# Tuning a minibinder against a DinB-like protein

The starting design was a 65-residue minibinder that laid its first and third helices against a DinB-like domain-containing protein from Spirochaetales.

Target sequence: MKENYIKQFEQFYRMFSDIVNGFSDDAWVSVGHKLTVPQKLSFHILQSTKFYMTDTSNFEECNGNTGLCHDYKIDNNFSIKKEEIIINIKKQYEKIKNWIENIDLNEKNEKFPWTGKDIESVVIFISRHSYYHLGELNCLLNENLLGEGDDFFAHNIW

Starting binder: SDESKKQLEELFDFFRDAYENDLSDEEFKEKFQKLLDKFKESGNKDVVYYAKFARDEYVYYYMRS

In silico complex, binder last:
Amino acid sequence: MKENYIKQFEQFYRMFSDIVNGFSDDAWVSVGHKLTVPQKLSFHILQSTKFYMTDTSNFEECNGNTGLCHDYKIDNNFSIKKEEIIINIKKQYEKIKNWIENIDLNEKNEKFPWTGKDIESVVIFISRHSYYHLGELNCLLNENLLGEGDDFFAHNIW
Amino acid sequence: SDESKKQLEELFDFFRDAYENDLSDEEFKEKFQKLLDKFKESGNKDVVYYAKFARDEYVYYYMRS
């Protein structure tokens, strides 16, 4: 079970990196709506995964709003470059792999009860949440790179 | 720090209790705001960030679903 989750996250972070790299610098900050702008949506995916992996033993102090602790929802000047997101994608894959290797999947989930009864439910929730938002990001990419008559993914096999 | 860890435990306890007791929207908002204000007064910005993120997740996935 743990190996299957780790392989699934490896695939996720590869796709995440490819999609992020696919945005032009202009589209990265200008397309989408409010919190679904690619820079903010990408940041949210990383932040959410960090949040669900957090406990008292690995709590990171964020005083000064640096790294993945930035309150991007209320900061109108929030900005993060694609290159920084890519660096954090690579770091987070290694972190989640390590986390999954060291957790007890059957342990009771007392911290995030909305995700399910055990820690395995938290792992599944992270995966489900991450892929949901990646789909949103991919849709934005396809519409904004392919919208000038481009039909790359709009035309499957004829 | 030990203080941040203690306050983070308080935060996790709050959401577990809110979920288990199925607090109404009004009860949740009132009790959460008191907890958030406590963290703000102590000057613990890290726990304030986590508390606000946790609130948004709880509201979205539990209270809206």
């Amino acid at each position: 079970m743990k190996e299957n989750y780790i392989k699934q996250f490896e695939q996720f972070y590869r796709m995440f990196s490819d999609i992020v790299n696919g945005f032009s610098d202009d589209a990265w900050v200008s397309v989408g709506h409010k919190l679904t702008v690619p820079q903010k949506l990408s940041f949210h995916i990383l932040q959410s995964t960090k949040f669900y992996m957090t406990d008292t033993s690995n709590f990171e102090e964020c005083n000064g709003n640096t790294g993945l602790c930035h309150d991007y929802k209320i900061d109108n000047n929030f900005s993060i470059k694609k290159e920084e997101i890519i660096i954090n994608i690579k770091k987070q894959y290694e972190k989640i792999k390590n986390w999954i290797e060291n957790i007890d999947l059957n342990e009771k989930n007392e911290k995030f009860p909305w995700t399910g009864k055990d820690i395995e439910s938290v792992v599944i929730f992270i995966s489900r949440h991450s892929y949901y938002h990646l789909g949103e990001l991919n849709c934005l990419l396809n519409e904004n790179l392919l919208g000038e008559g481009d039909d790359f993914f709009a035309h499957n096999i004829w | 720090s030990d203080e941040s860890k203690k306050q983070l435990e308080e935060l996790f306890d709050f959401f577990r209790d809110a979920y288990e007791n199925d607090l109404s929207d009004e009860e949740f908002k009132e009790k959460f705001q008191k907890l958030l204000d406590k963290f703000k007064e102590s000057g613990n910005k890290d726990v304030v960030y986590y508390a606000k993120f946790a609130r948004d997740e709880y509201v979205y996935y539990y209270m809206r679903s």

Helix 1 ran along target loops, touching Thr56, Phe59 and the stretch from Glu110 to Trp114. Helix 3 gathered Tyr50, Phe53 and Ala54 around the target's Phe51, and Glu57, Tyr58 and Tyr61 around its Trp114.

Every structure and every verdict on binding here was computed, not measured. Each round mutated the working design, meaning the best one so far. Mutations always refer to the binder.

## Round 1: glutamate 9 to asparagine, phenylalanine 53 to tyrosine

Glu9 rested on target Thr56, and Phe53 on target Gln47, Ser48 and Phe51. The variant came out about level in the prediction and was not kept.

Asn9 only grazed Thr56, Tyr53 lost Ser48, and two salt bridges from helix 3 disappeared. New contacts from helix 1 and the binder's N-terminus may have compensated.

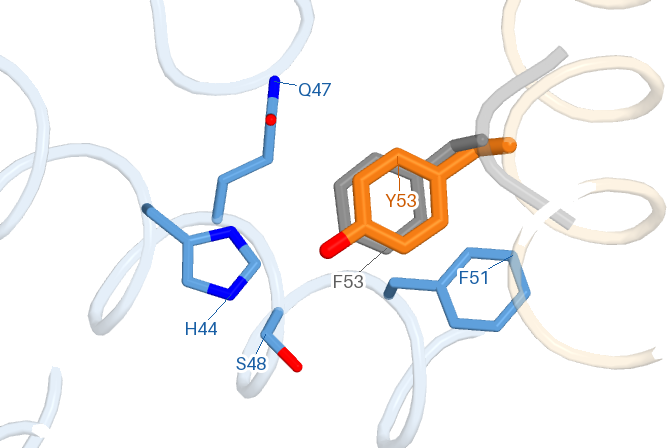
Phenylalanine 53 (gray) to tyrosine (orange), with target Gln47, Ser48 and Phe51 in blue. Here and below, any dashes link polar atoms that lie close in one sampled model; the text goes by what most predictions agree on, which may be fewer bonds.

## Round 2: aspartate 46 to serine, tyrosine 49 to phenylalanine, tyrosine 61 to histidine

Asp46 sat near the target's like-charged Glu61, Tyr49 hydrogen-bonded to target Gln47 and Leu68, and Tyr61 touched target Trp114, Phe125 and His129. By the score, little changed, so the starting design stayed.

Ser46 replaced the repulsion with a hydrogen bond, but Phe49 gave up its hydrogen bonds and His61 lost His129. Gains and losses plausibly cancelled.

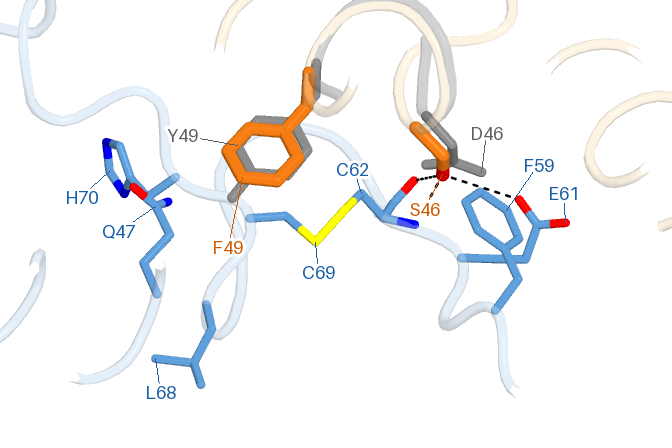
Aspartate 46 to serine and tyrosine 49 to phenylalanine, near target Gln47, Glu61 and Cys69.

## Round 3: glutamate 9 to histidine, tyrosine 58 to tryptophan

Glu9 lay against target Thr56, and Tyr58 against target Trp114. The prediction was roughly a tie, and neither mutation was retained.

Both replacements kept the same partners, suggesting that a larger ring at 58 had little to add.

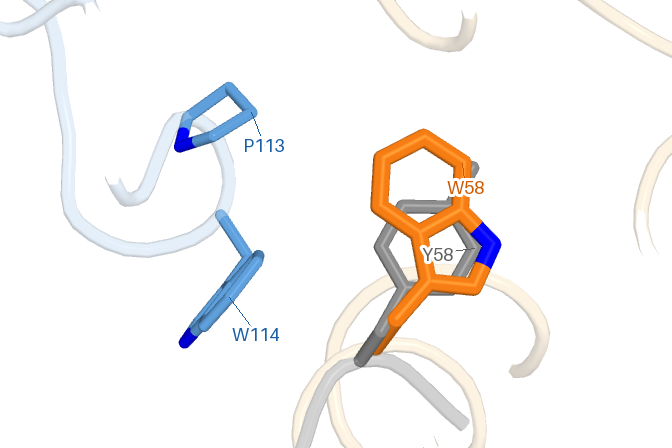
Tyrosine 58 to tryptophan, beside target Pro113 and Trp114.

## Round 4: lysine 52 to proline, aspartate 56 to tyrosine

Lys52 and Asp56 formed salt bridges with the target's Asp71 and Lys73, respectively. This variant came out behind and was dropped.

It could not be placed reliably on the target. Proline lacks the backbone hydrogen that a helix needs, so distortion of helix 3 is one likely contributor.

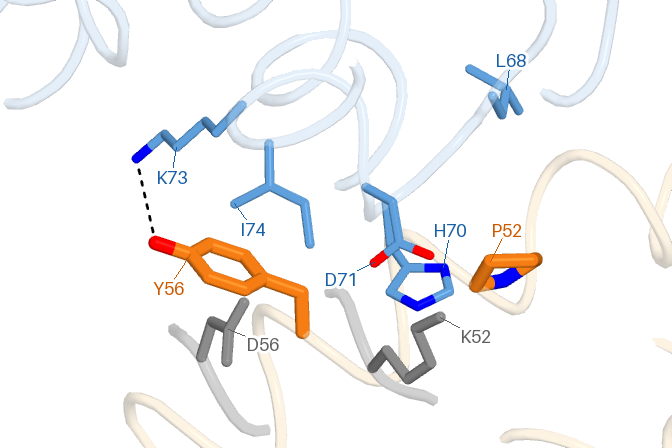
Lysine 52 to proline and aspartate 56 to tyrosine, with target Asp71 and Lys73.

## Round 5: serine 4, tyrosine 19 and phenylalanine 53, each to leucine

Ser4 touched target Phe59, Tyr19 met target Pro113, and Phe53 spanned target Gln47, Ser48 and Phe51. The result was inferior by the score and was set aside.

Leu4 added target Glu61, Leu19 kept Pro113, and Leu53 held only Phe51. The binder's Val47 and Tyr50 also lost contacts. Looser packing may have mattered, though no single leucine could be blamed.

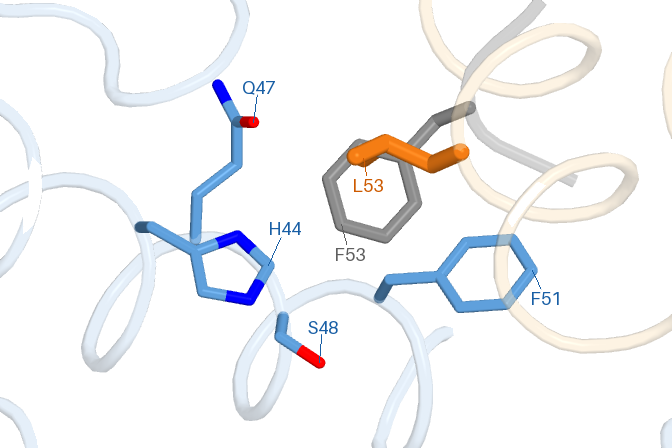
Phenylalanine 53 to leucine, near target Gln47, Ser48 and Phe51.

## Round 6: phenylalanine 12 to tryptophan, tyrosines 58 and 61 to phenylalanine

Phe12 leaned on target Lys111 and Phe112. Both tyrosines touched target Trp114, with Tyr61 also reaching target Phe125 and His129. The trio came out ahead in the prediction and entered the working design.

Trp12 now bridged two target loops, from Asp55 and Thr56 to Lys111, while both phenylalanines kept their partners. The wider reach may have helped, as may removing hydroxyls from a largely nonpolar patch.

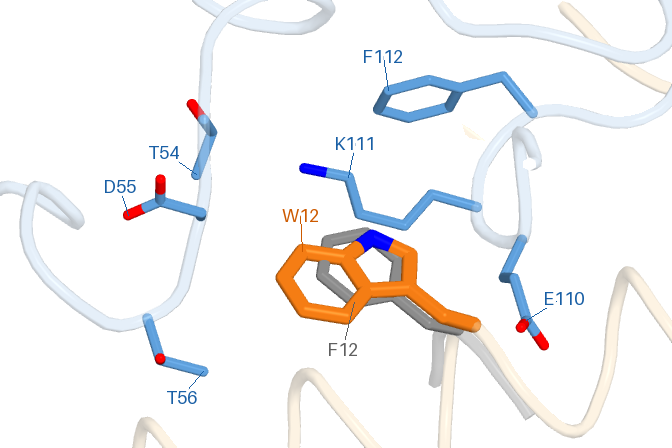
Phenylalanine 12 to tryptophan, among target Asp55, Thr56, Lys111 and Phe112.

## Round 7: lysine 5 to asparagine, alanine 54 to serine

Lys5 lay on target Thr56, and Ala54 on target Phe51. The pair proved far inferior by the score and was discarded.

Ser54 still touched Phe51, but Asn5 had no steady partner, and the binder's Ser4 and Leu8 let go of target Phe59. The start of helix 1 seemed to have loosened.

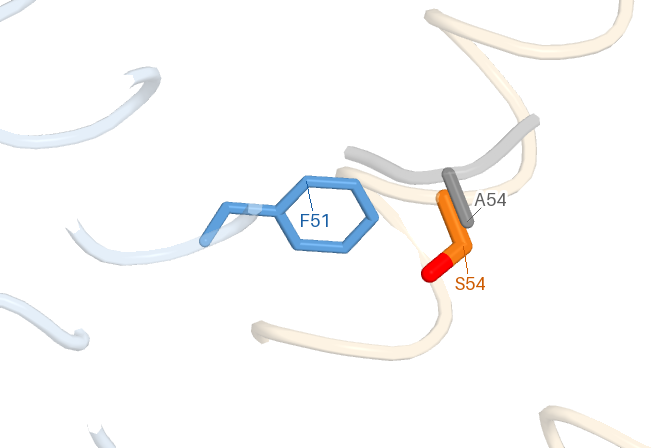
Alanine 54 to serine, next to target Phe51.

## Round 8: phenylalanine 15 to asparagine, alanine 54 to serine

Phe15 contacted target Trp114, while Ala54 faced target Phe51. This combination was superior by the score, and both mutations were carried forward.

Asn15 kept Trp114, added target Pro113 and hydrogen-bonded to the backbone of target Lys111. Ser54 stayed on Phe51. Since round 7 shared that serine, the contrast points to positions 5 and 15, and a small amide plausibly suited the exposed loop backbone.

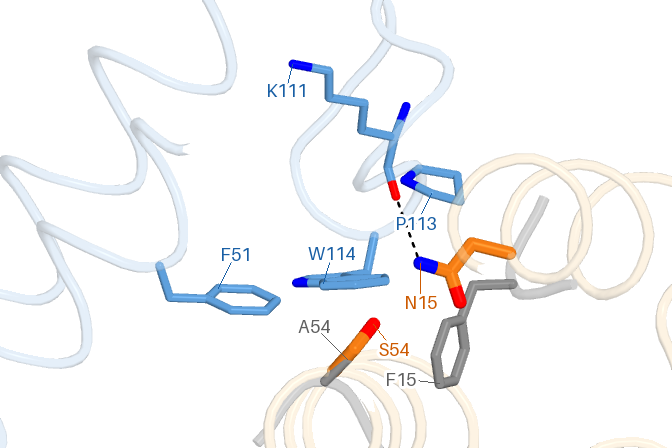
Phenylalanine 15 to asparagine and alanine 54 to serine, with target Phe51, Lys111 and Trp114.

## Round 9: tyrosine 19 to isoleucine, phenylalanine 58 to tyrosine

Tyr19 covered target Pro113, and Phe58 adjoined target Trp114. The prediction put the variant behind, leaving the working design unchanged.

Both new side chains kept those partners, so the contacts did not explain the drop.

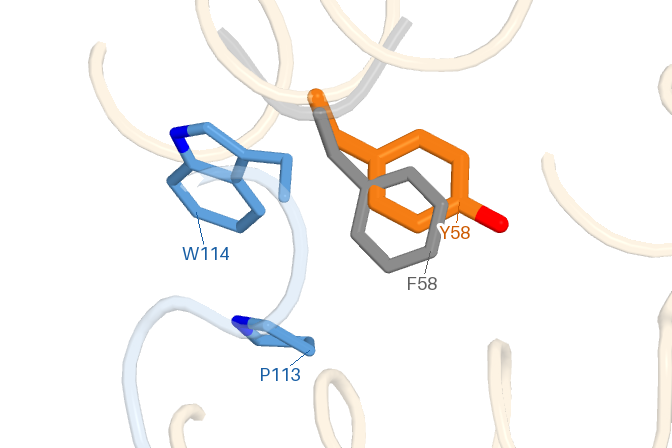
Phenylalanine 58 to tyrosine, alongside target Pro113 and Trp114.

## Round 10: serine 4 to lysine, tyrosine 50 to histidine, phenylalanine 53 to alanine

Ser4 met target Phe59, Tyr50 nestled among target Phe51, Thr54 and Phe59, and Phe53 covered target Gln47, Ser48 and Phe51. The variant scored about even and was not adopted.

Lys4 merely brushed Phe59, His50 kept its packing but lost a hydrogen bond to Phe51's backbone, and Ala53 retained only Phe51. The large ring at 53 was apparently dispensable in this setting.

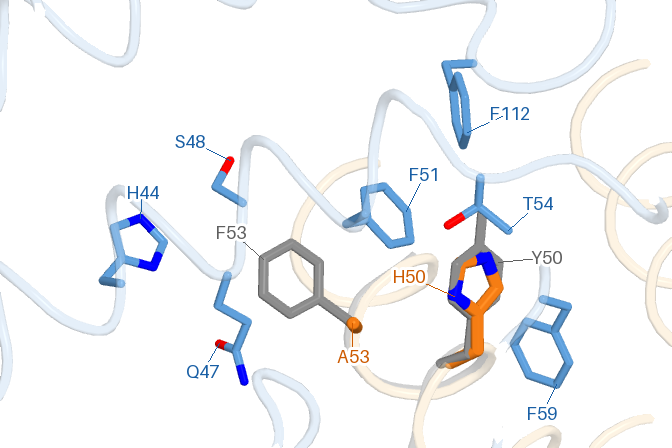
Tyrosine 50 to histidine and phenylalanine 53 to alanine, around target Phe51, Thr54 and Phe59.

## Round 11: aspartate 13 to lysine, tyrosine 49 to serine

Asp13 had no lasting target contact. Tyr49 hydrogen-bonded to target Gln47 and lay along target Cys69, His70 and Asp71. Together the mutations came out ahead, giving a new working design.

Ser49 hydrogen-bonded to the backbone of target Leu68 and His70, suggesting that a short hydroxyl fitted this loop well. Lys13 stayed out of contact, although its reversed charge could have contributed indirectly.

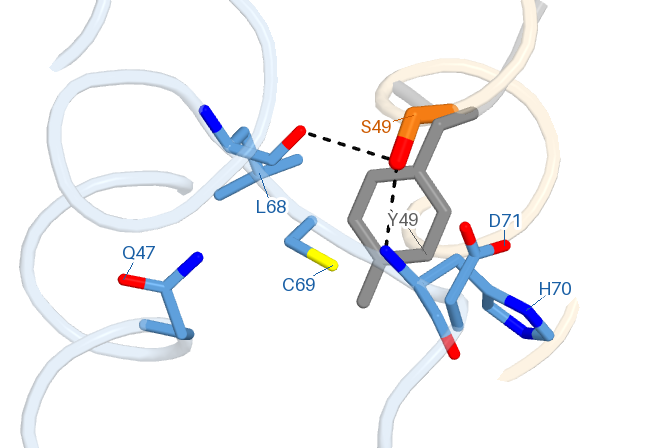
Tyrosine 49 to serine, by target Gln47, Leu68 and His70.

## Round 12: lysine 5 to tyrosine, glutamate 9 and phenylalanine 61 to glutamine

Lys5 touched target Thr56, which Glu9 now only skimmed. Phe61 sat against target Trp114, Phe125 and His129. The variant fell far behind in the prediction and was rejected.

No dependable binding arrangement emerged. A polar glutamine probably suited that aromatic cluster poorly, but replacing Lys5 may also have hurt.

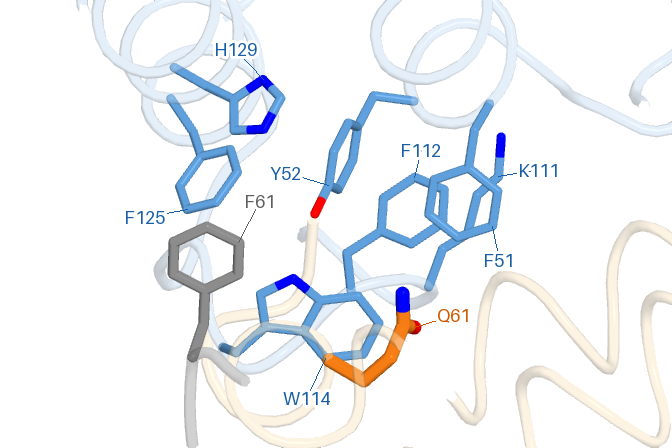
Phenylalanine 61 to glutamine, overlaid on the earlier design's pose, with target Trp114, Phe125 and His129.

## Round 13: tyrosine 19 to valine, arginine 55 to phenylalanine

Tyr19 rested on target Pro113, whereas Arg55 scarcely reached target His70. By the score this pair was far inferior, and the working design stood.

Neither new residue found a steady partner, and the binder shifted, losing its hydrogen bonds to target Glu61. Aromatic rings stack well on proline, which may be why leucine, isoleucine and valine at 19 all appeared in losing variants, though never as lone mutations.

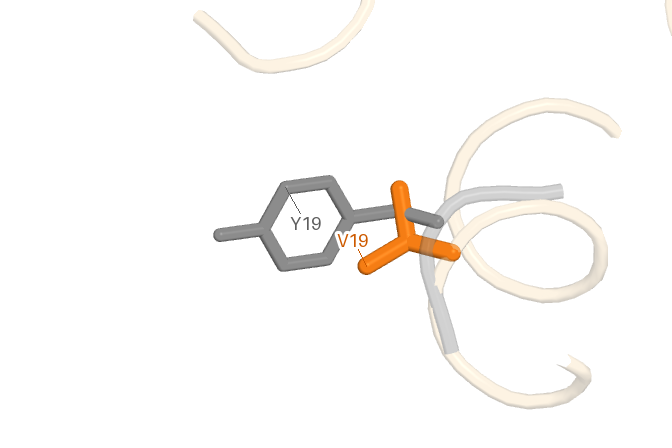
Tyrosine 19 to valine, with the old binder overlaid on the new pose.

## Round 14: lysine 5 to glutamine, lysine 52 to threonine, phenylalanine 58 to leucine

Lys5, Lys52 and Phe58 touched the target's Thr56, His70 and Trp114, respectively. The variant came out far behind and went no further.

Thr52 and Leu58 kept their partners, but Gln5 lost Thr56 and the binder moved. As in round 7, the start of helix 1 may have lost its footing. Threonine's poor fit to helices is another possibility.

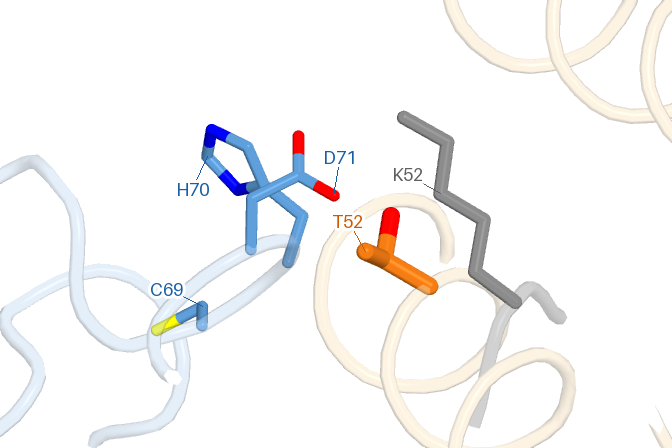
Lysine 52 to threonine, near target Cys69, His70 and Asp71.

## Round 15: serine 49 to alanine, phenylalanine 61 to tyrosine

Ser49 bonded to the target backbone at Leu68 and His70, and Phe61 met target Trp114, Phe125 and His129. The score rated the variant inferior, so both residues stayed.

Ala49, lacking a hydroxyl, made no steady contact, and Tyr61 lost His129. Hydrogen bonds to target Glu61 vanished too. Any of these losses could have contributed.

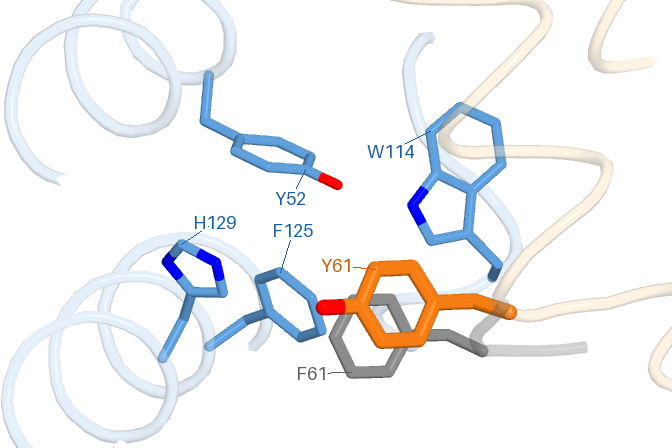
Phenylalanine 61 to tyrosine, among target Trp114, Phe125 and His129.

## Round 16: lysine 52 to valine, aspartate 56 to arginine

Lys52 leaned on target His70, while Asp56 hydrogen-bonded to that histidine and paired with target Lys73. The mutations came out behind in the prediction and were not kept.

Val52 just grazed target Asp71. Arg56 formed a salt bridge with that aspartate but brought positive charge close to Lys73, and the repulsion may have outweighed the gain.

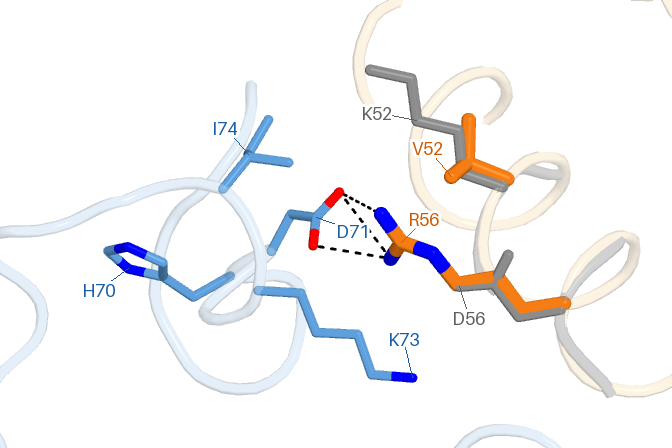
Lysine 52 to valine and aspartate 56 to arginine, facing target His70, Asp71 and Lys73.

## Round 17: glutamate 9 to isoleucine, phenylalanine 53 to asparagine

Glu9 hardly touched target Thr56, while Phe53 contacted target Gln47, Ser48, Phe51 and Tyr72. Far inferior by the score, this variant was dropped.

Its position on the target was uncertain. Alanine at 53 had been tolerated, so lost bulk alone seems an unlikely cause. Asparagine's polarity or weak helix preference might be responsible, as might Ile9.

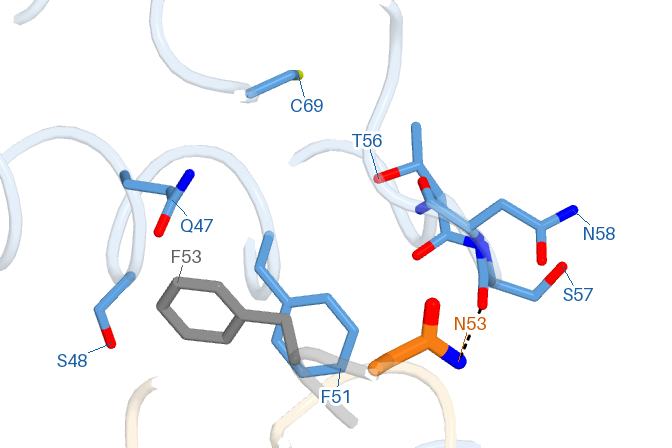
Phenylalanine 53 to asparagine, with target Gln47, Ser48 and Phe51.

## Round 18: glutamate 57 to serine, phenylalanine 61 to isoleucine

Glu57 hydrogen-bonded to target Tyr52 and touched target Trp114, while Phe61 met the target's Trp114, Phe125 and His129. The prediction left this variant far behind, and it was set aside.

The binder shifted, with Ser57 only brushing target His44 and Ile61 target Lys40. The two original residues probably anchored this end of helix 3, though their shares could not be separated.

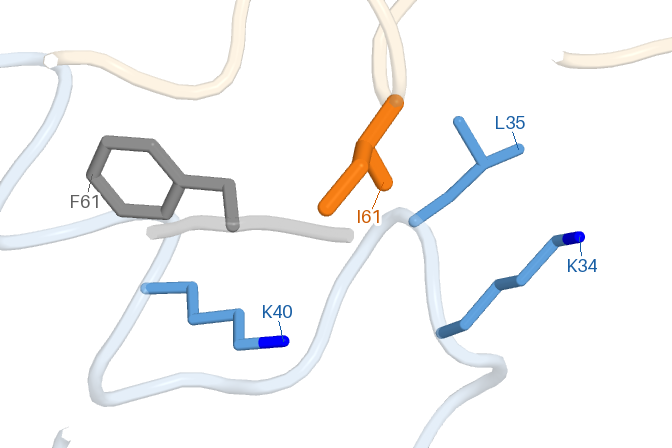
Phenylalanine 61 to isoleucine, with the old binder overlaid on the new pose, near target Lys34, Leu35 and Lys40.

## Round 19: tryptophan 12 to glutamate, serine 54 to tyrosine

Trp12 spanned target Asp55, Thr56 and Lys111, and Ser54 was tucked against target Phe51. The pair was far inferior by the score and was rejected.

The complex could not be modelled with confidence. Glutamate would replace a broad ring with a negative charge near Asp55, and tyrosine may have been too bulky beside Phe51.

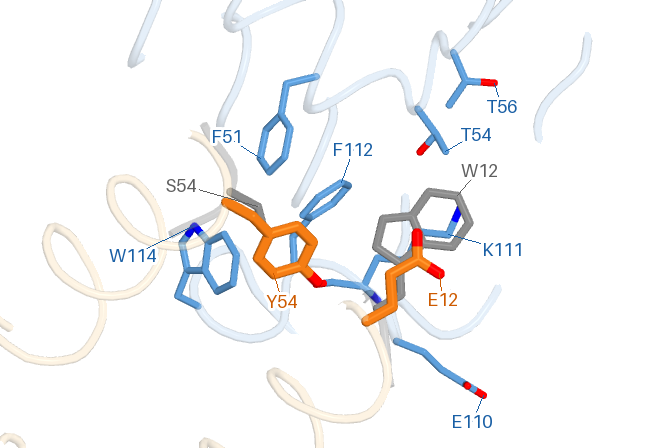
Tryptophan 12 to glutamate and serine 54 to tyrosine, with target Phe51, Thr56 and Lys111.

## The final design

The best design was the one from round 11, which came out far ahead of the start and had a confidently predicted interface. It carried Trp12, Phe58 and Phe61 from round 6, Asn15 and Ser54 from round 8, and Lys13 and Ser49 from round 11.

Final binder: SDESKKQLEELWKFNRDAYENDLSDEEFKEKFQKLLDKFKESGNKDVVSYAKFSRDEFVYFYMRS

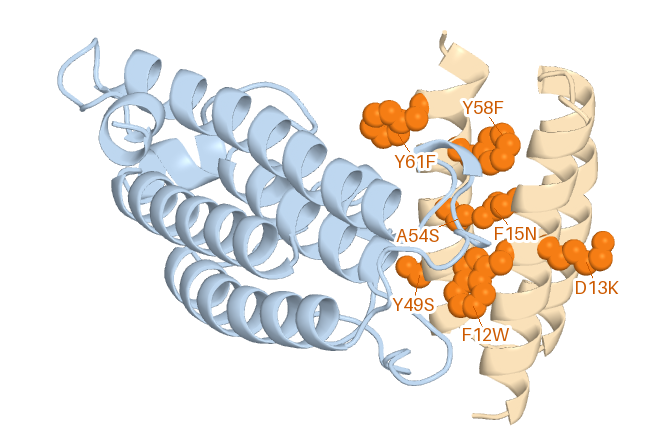
The final complex, with the target pale blue, the binder pale orange and the mutated side chains as orange spheres.

## What this target wants from a binder

Mutations always came in groups, so preferences at single positions are inferences. On helix 3, the predictions favor covering two aromatic sites. The target's Trp114 patch takes phenylalanines at binder positions 58 and 61, beside a Glu57 that hydrogen-bonds to target Tyr52. The target's Phe51 takes a ring at binder position 50 and a small residue at 54, while 53 tolerated phenylalanine, tyrosine or alanine. Along the target's Leu68 to Lys73 stretch, the favored binder residues are polar: a short hydroxyl at 49 and an acid at 56.

On helix 1, the predictions favor lysine at 5 against target Thr56, a broad aromatic at 12 between the target loops, a small amide at 15 that reaches the target backbone, and tyrosine at 19 over target Pro113.

They disfavor combinations that put proline or a beta-branched residue at binder position 52, leucine or asparagine at 53, bulk at 54, positive charge at 56, an acid at 12, or non-aromatic side chains at 19, 58 or 61.